Researcher: The site on this DUF3291 domain-containing protein mixes greasy helical side chains with histidines, acids and many arginines. A binder has to cover the nonpolar parts without leaving buried polar groups unpartnered. We start from a nanobody, with both chains numbered sequentially rather than by an antibody scheme.

Target: MTEHHLAQVNIGRIVAPLDSPELADFVAQQPEINALADRSPGFVWRMVDDGGADATGLRPDGNDALLLINCSVWESVEALRNFTYHSDHLRVLSRRREWFRRMAEAHQAMWWIPAGHRPTVAEAMERVALLREHGPGPEAFTFRDPYPVPAPAPAVRL

Starting nanobody: EVQLVESGGGLVRAGGSLRLSCAASLRTSSDTIITMGWFRQDPGKEREFVAAINWRSGSTSYPDSVKGRFTISKDNARNAVYLQMNNLKPEDTAVYYCAVAVEEEGEYDPYLYWGQGTQVTVSS

Computed backbone of the complex, before any changes:
């Protein structure tokens, strides 16, 4: 049993409203991609909107309908990497530029959490902000610059 | 531009074998391969995942439809990937596409590039 899990967030700006023809294939892919994640080794949890089956209703900024957030929890960086880049998920990666605009700032971040913790949108956006402000570090990092699981806190001495 | 050169397709009888090859030419030495893999496509259908190899670790992934029959391997020095296809069946007939996921310097998002495809035809 690990003491920590890996949280991951990505935000993305869609090219058109979610109910538009331009996004129809993106929306249609969500059940299949979520099912792939569910059966992927090391998957723990995904953030979904209230009453929803997926993340497509979640917004980091409620005033911006085109900005989406997707957050999940995995047992390790390698588990997330295998799902993201070494599975059928590759098929949707090749179409990302059809659905999402290129973003000028960092919009994907990872960080370690205690096992059992579930990130909020606010927590995830704080980690993106840390990555944007400071670059990769132990509190927010990327696949390119991963950081190891934190050492256990020392025992308190009395 | 990232370029992929595929080879090894052809006509083979059921039960036979083929070996596909693909080499990637990256735009700059700063670009990093994350994965290489193979997809296949019948006309009018979406591309079907066939195999991928983690470029750093060498770990492989296959769907159940080809597991045990197909083997992906790599040559890091040549930026090349190979697909050994054994015990081929008529339902393996498709255009096979090489794919490479590249992490490009200055970009936050990796992108998947495709080869032009090579035809594999398995006759009964």
């Amino acid at each position: 049993m690990t003491e920590h899990h890996l949280a991951q967030v990505n935000i993305g700006r869609i090219v058109a409203p979610l109910d538009s023809p331009e996004l129809a294939d993106f929306v249609a892919q969500q059940p299949e991609i979520n099912a792939l994640a569910d059966r992927s080794p090391g998957f723990v949890w995904r953030m979904v909107d209230d009453g929803g089956a997926d993340a497509t209703g979640l917004r980091p900024d409620g005033n911006d309908a085109l900005l989406l957030i997707n957050c999940s929890v995995w047992e390790s960086v390698e588990a997330l990497r295998n799902f993201t880049y070494h599975s059928d998920h590759l098929r949707v990666l090749s179409r990302r530029r059809e659905w999402f605009r290129r973003m000028a700032e960092a919009h994907q971040a990872m960080w370690w959490i205690p096992a059992g913790h579930r990130p909020t949108v606010a927590e995830a956006m704080e980690r993106v902000a840390l990555l944007r402000e400071h670059g990769p570090g132990p509190e927010a990092f990327t696949f390119r610059d991963p950081y190891p699981v934190p050492a256990p806190a020392p025992a308190v001495r009395l | 531009e990232v370029q992929l050169v595929e080879s090894g397709g052809g006509l083979v009888r059921a039960g036979g074998s083929l070996r596909l090859s693909c080499a990637a030419s990256l735009r700059t030495s700063s670009d990093t391969i994350i994965t290489m893999g193979w997809f296949r496509q019948d006309p009018g259908k979406e591309r079907e995942f066939v195999a991928a190899i983690n470029w750093r670790s060498g770990s492989t992934s296959y769907p159940d439809s080809v597991k045990g029959r197909f083997t992906i391997s790599k040559d890091n020095a040549r930026n090349a990937v190979y697909l050994q296809m054994n015990n081929l069946k008529p339902e393996d007939t498709a255009v096979y596409y090489c794919a490479v996921a590249v992490e490009e310097e200055g970009e936050y998002d990796p992108y998947l590039y495709w080869g032009q495809g090579t035809q594999v035809t398995v006759s009964s």

Modeller: All the structures and binding outcomes here are computed, not measured.

Researcher: First comes p.Tyr108Glu in the binder's CDR3, where the tyrosine lies along the target loop from Ala104 to His107. True or false: this mutant would outperform the starting design.

Modeller: False, the two are predicted to roughly tie. Glutamate gives up contact with target Ala104 and Glu105 but hydrogen-bonds to His107 and to the backbone of His107 and Gln108. Polar bonds may offset the lost ring. Tyrosine stays.

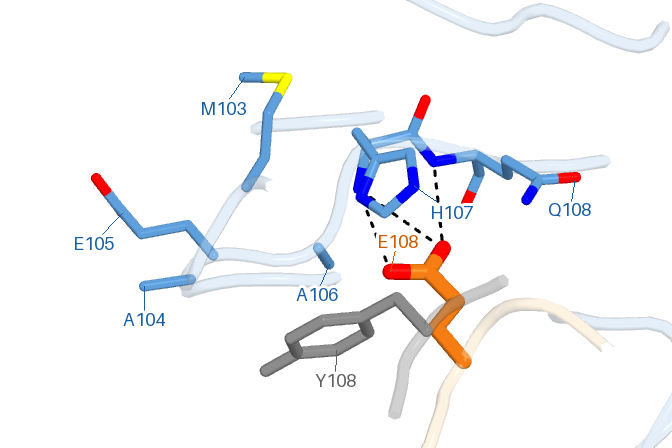
The p.Tyr108Glu site beside target Met103 to Gln108, with the old side chain gray, the new one orange and target residues blue. These views use one predicted model apiece and draw its polar contacts as dashes; the description keeps to bonds found in a majority of the models.

Researcher: Is p.Tyr108Arg, putting the opposite charge against that loop, an improvement?

Modeller: No, it's predicted to be on par, so it isn't kept. Arginine lies against target Glu105, Ala106 and His107 and hydrogen-bonds to the Ala104 backbone. The position seems indifferent to charge.

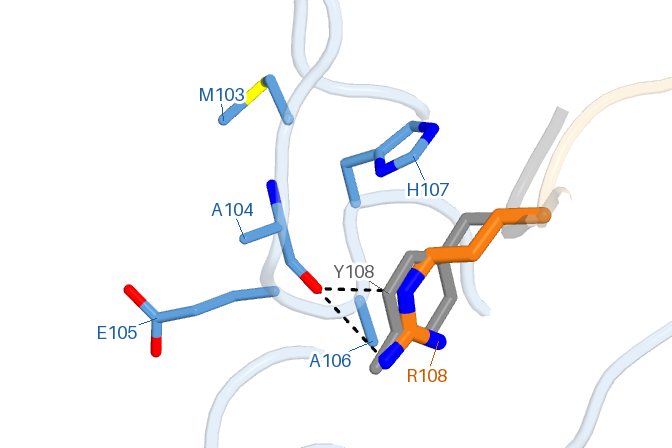
The p.Tyr108Arg site with target Met103 to His107.

Researcher: Binder Leu112, also in CDR3, rests on target Leu90 and Ser94. Assume p.Leu112Lys is introduced. Is binding predicted to drop?

Modeller: Yes, sharply, and leucine stays. No reliable bound arrangement emerges, so there are no new contacts to read. Pressing a charge against Leu90 probably costs lysine its water without supplying a partner.

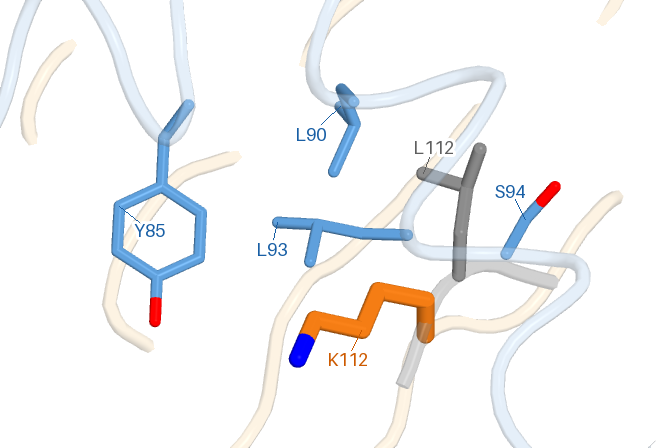
The p.Leu112Lys site with target Tyr85, Leu90, Leu93 and Ser94.

Researcher: In the same loop, Pro110 sits against target Tyr85, and its backbone hydrogen-bonds to Arg96. Weaker or stronger with p.Pro110Phe?

Modeller: Weaker, by prediction, so we keep proline. Phenylalanine retains both contacts and also reaches target Leu90, Leu93 and the side of Arg96. But among other shifts, binder Glu107 loses its salt bridge to target Arg102, and binder Tyr108 leaves His107. Proline restricts the backbone, and may hold CDR3 in a shape worth more than extra packing.

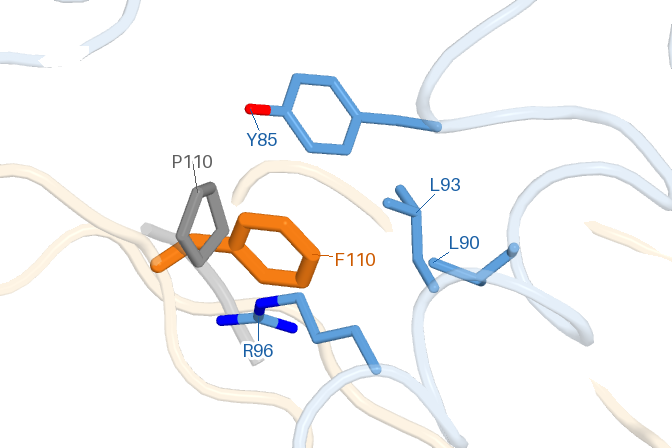
The p.Pro110Phe site with target Tyr85, Leu90, Leu93 and Arg96.

Researcher: In CDR2, binder Ala52 touches target His86. Would p.Ala52Lys make the nanobody lose grip?

Modeller: Yes, its predicted grip loosens greatly, and the model can't place it with confidence. A plausible cause is a positive charge confined beside His86, with no acid to pair with. Alanine remains.

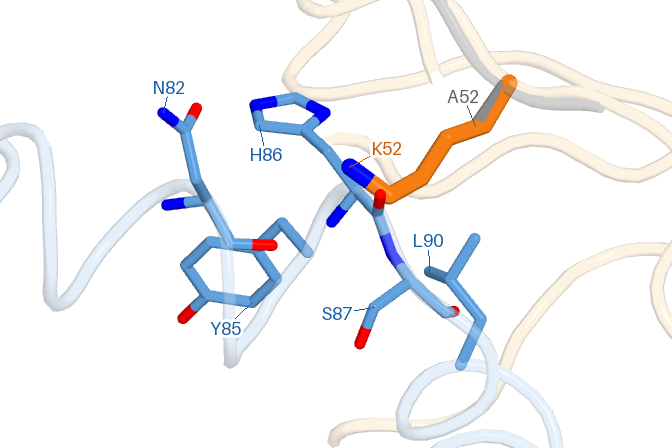
The p.Ala52Lys mutant laid onto the earlier design's pose, with target Asn82, Tyr85, His86, Ser87 and Leu90.

Researcher: Ser61, in CDR2 as well, hydrogen-bonds to the backbone of target His86. Predict the consequence of p.Ser61Phe for engagement.

Modeller: Stronger engagement is predicted, and this becomes the best design so far. The serine's bond goes, as does one from binder Thr35 to the target Tyr85 backbone, but the ring settles against Asn82 and His86. Covering that surface probably repays more than hydrogen bonds that water could also supply.

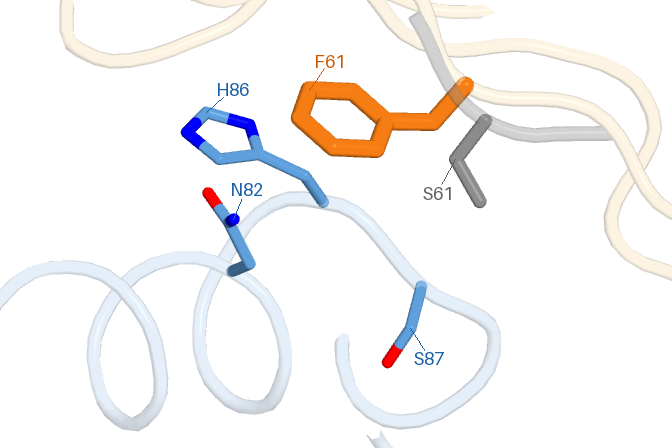
The p.Ser61Phe site with target Asn82, His86 and Ser87.

Researcher: With Phe61 in place, binder Asn54 in CDR2 leans on target His86. True or false: p.Asn54Ser would outperform the best design so far.

Modeller: True, it's predicted to, and it is carried forward. Serine still contacts His86, while nearby binder Arg56 gains a salt bridge to target Glu78, despite also nearing the like-charged Arg81. The shorter side chain may let the loop settle differently, though framework contacts shift too, leaving the cause uncertain.

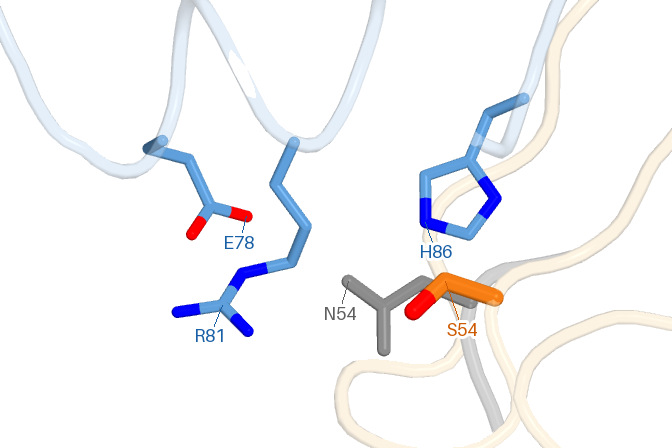
The p.Asn54Ser site with target Glu78, Arg81 and His86.

Researcher: Binder Thr35 in CDR1 hydrogen-bonds to target His86 and touches Leu90. Is p.Thr35Asn an improvement?

Modeller: No, it's predicted to be a large step backward, with no trustworthy docking, so threonine stays. Threonine offers a hydroxyl to the histidine and a methyl to the leucine. Asparagine can hydrogen-bond too, but its longer, more polar side chain probably can't do both jobs.

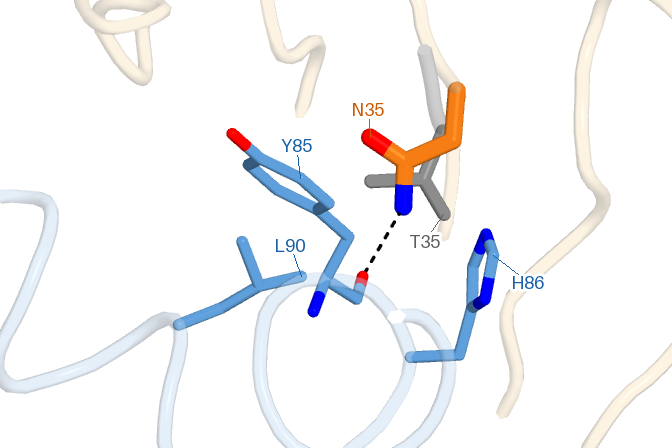
The p.Thr35Asn site with target Tyr85, His86 and Leu90.

Researcher: Binder Leu112 now contacts target Leu90, Leu93 and Ser94. Assume p.Leu112Ile is introduced. Is binding predicted to drop?

Modeller: No, it's predicted to rise, making this the best design so far. Isoleucine touches the same residues, and some polar CDR3 contacts disappear, including binder Glu104's salt bridge to target Arg97. The contacts don't explain the gain. Branching nearer the backbone may fit this nonpolar patch better.

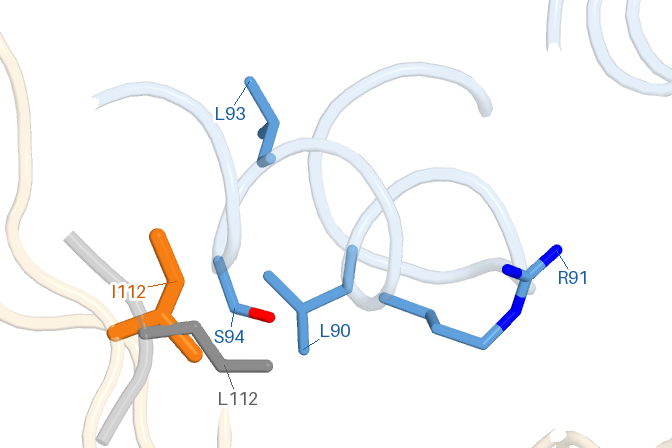
The p.Leu112Ile site with target Leu90, Arg91, Leu93 and Ser94.

Researcher: Binder Tyr108 still spans target Ala104 to His107. Weaker or stronger with p.Tyr108Leu?

Modeller: Neither, in the prediction, and tyrosine is retained. Leucine touches only Glu105 and His107, while the backbone of binder Pro110 regains its bond to target Arg96. With acidic, basic and aliphatic replacements all level, the ring looks dispensable.

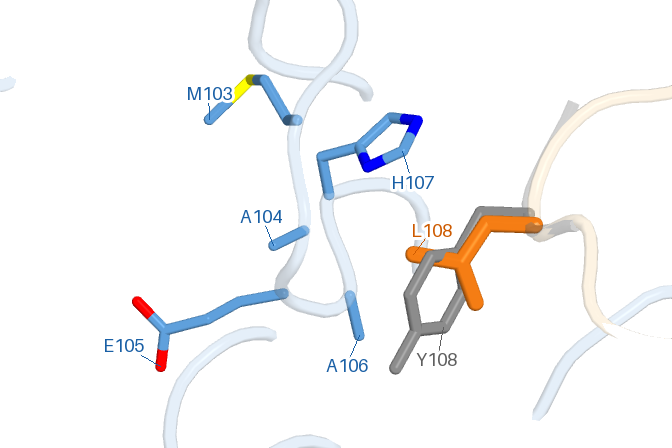
The p.Tyr108Leu site with target Met103 to His107.

Researcher: Binder Ser54 now touches target His86 and hydrogen-bonds to it. Would p.Ser54Asp loosen the grip?

Modeller: No, the predicted grip stays about the same, so serine remains. Aspartate keeps those contacts and adds a salt bridge to target Arg81. That pairing may only just repay the cost of stripping water from the charges.

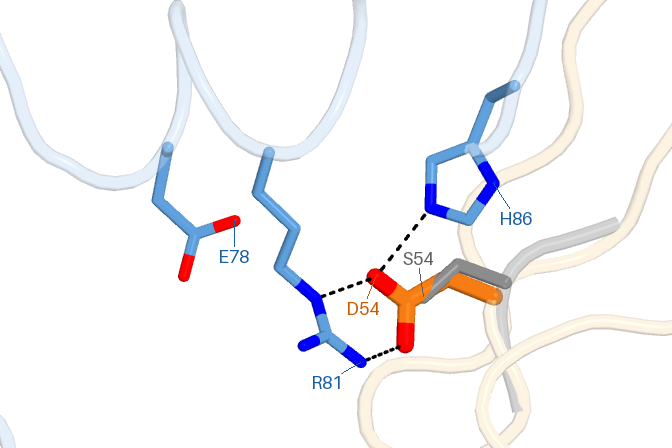
The p.Ser54Asp site with target Glu78, Arg81 and His86.

Researcher: Back to binder Ala52, against target His86. What does p.Ala52Phe do to engagement?

Modeller: Probably nothing, the model says, and alanine stays. The ring contacts target Leu90 instead, while binder Thr35 shifts its packing from Leu90 to His86, which looks like an even exchange. Since a large ring fits, lysine's earlier trouble more likely came from charge than bulk.

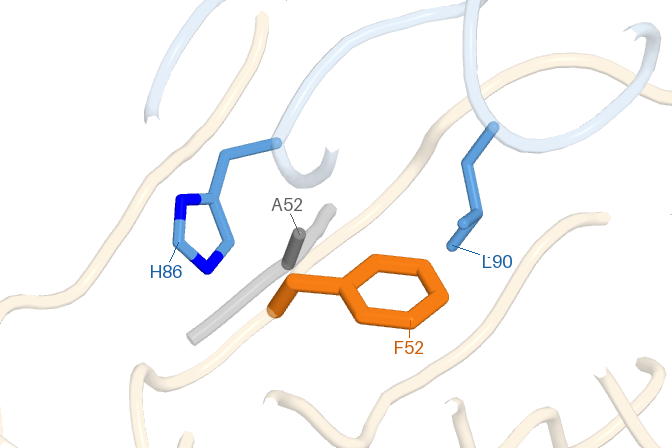
The p.Ala52Phe site with target His86 and Leu90.

Researcher: Binder Ser57 in CDR2 only grazes target Glu78. True or false: p.Ser57Thr would outperform the best design so far.

Modeller: False, a near tie is predicted, and it isn't adopted. Threonine hardly reaches Glu78 either, so its extra methyl presumably has nothing to cover.

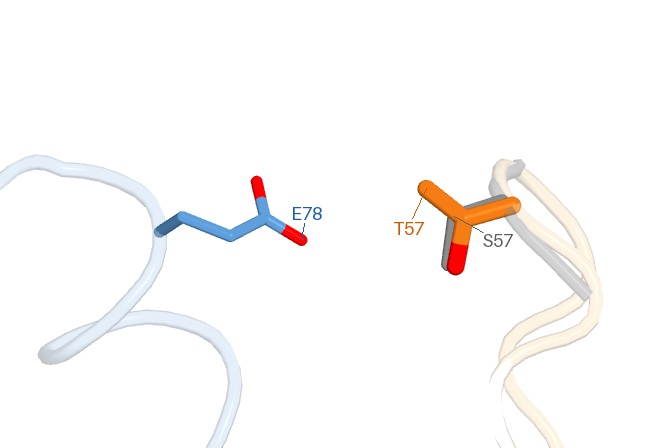
The p.Ser57Thr site with target Glu78.

Researcher: Binder Pro110 still rests on target Tyr85. Is p.Pro110His an improvement?

Modeller: No, it's a predicted step backward, and proline is kept. Histidine holds on to Tyr85 and adds a hydrogen bond to it, but binder Tyr108 comes away from target His107, as it did with phenylalanine here. Both results fit the idea that proline shapes the loop.

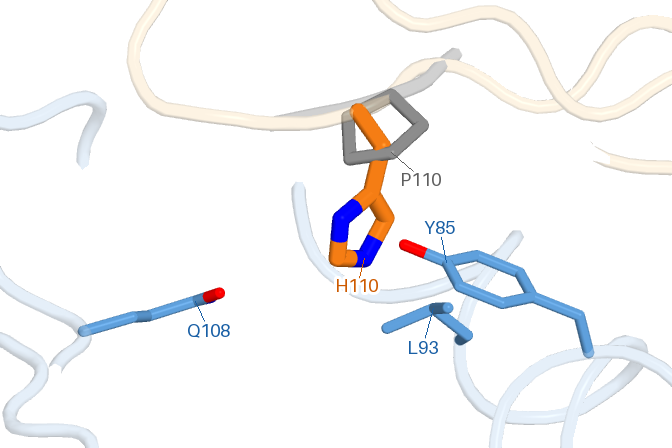
The p.Pro110His site with target Tyr85, Leu93 and Gln108.

Researcher: Binder Glu104 in CDR3 now just brushes target Arg144. Assume p.Glu104Tyr is introduced. Is binding predicted to drop?

Modeller: No, it's predicted to stay level, and glutamate remains. Tyrosine makes equally little contact with Arg144, suggesting that this side chain mostly faces solvent.

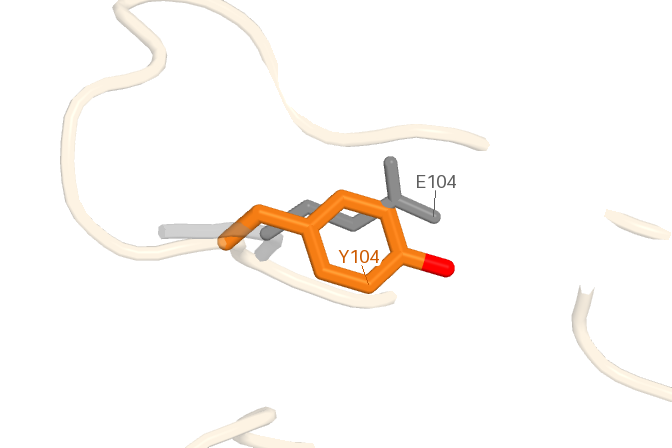
The p.Glu104Tyr site, with no target residue near enough to draw.

Researcher: Binder Phe61 covers target Asn82 and His86. Weaker or stronger with the reversion p.Phe61Ser?

Modeller: Predicted weaker, so phenylalanine stays. Serine recovers its bond to the His86 backbone and still touches that residue, but leaves Asn82 uncovered. The ring's advantage therefore appears to hold alongside the later mutations.

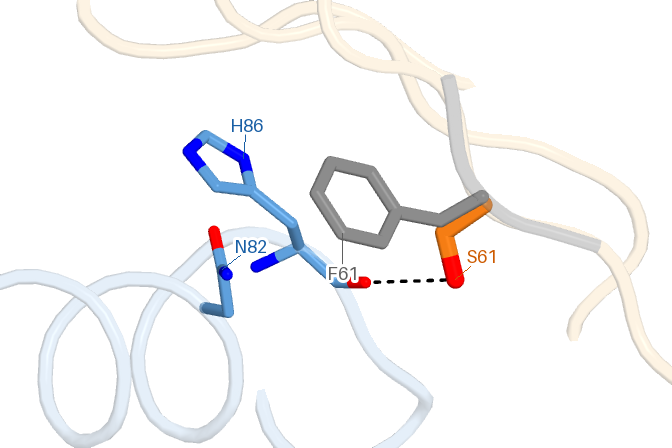
The p.Phe61Ser site with target Asn82 and His86.

Researcher: Which design comes out best overall?

Modeller: The one combining p.Asn54Ser, p.Ser61Phe and p.Leu112Ile. It is predicted to bind far better than the start, with a confidently modelled interface.

Final nanobody: EVQLVESGGGLVRAGGSLRLSCAASLRTSSDTIITMGWFRQDPGKEREFVAAISWRSGSTFYPDSVKGRFTISKDNARNAVYLQMNNLKPEDTAVYYCAVAVEEEGEYDPYIYWGQGTQVTVSS

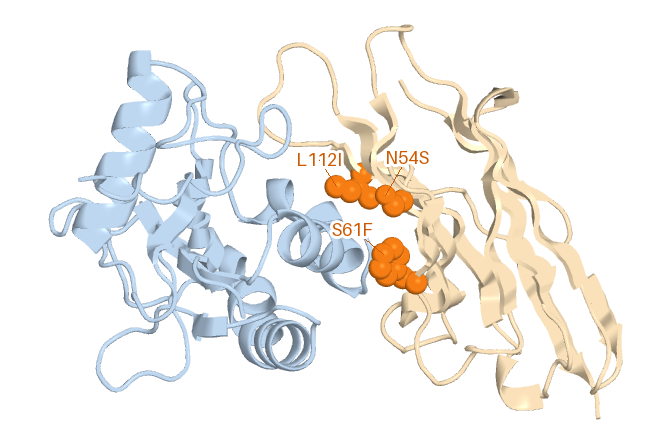
The final complex, with the target pale blue, the binder pale orange and side chains that differ from the start as orange spheres.

Researcher: What does this target want from a binder?

Modeller: The predictions favor a close, mostly uncharged fit around target Tyr85, His86 and Leu90. On the binder, that means threonine at 35 to serve both His86 and Leu90, an aromatic ring at 61 over Asn82 and His86, and isoleucine at 112 against Leu90, Leu93 and Ser94. Position 110 favors proline, 54 serine or aspartate, and 52 a nonpolar side chain, small or large.

Framework Phe39, Phe49 and Trp114 add packing, and binder Glu46, Arg56, Glu103, Glu107 and Asp109 form salt bridges, though none of these is tested by mutation. Binder positions 57, 104 and 108 tolerate the replacements tried, with no predicted gain. The predictions argue against lysine at 52 or 112, asparagine at 35, and trading Pro110 for a bulkier ring, even one that makes extra contacts.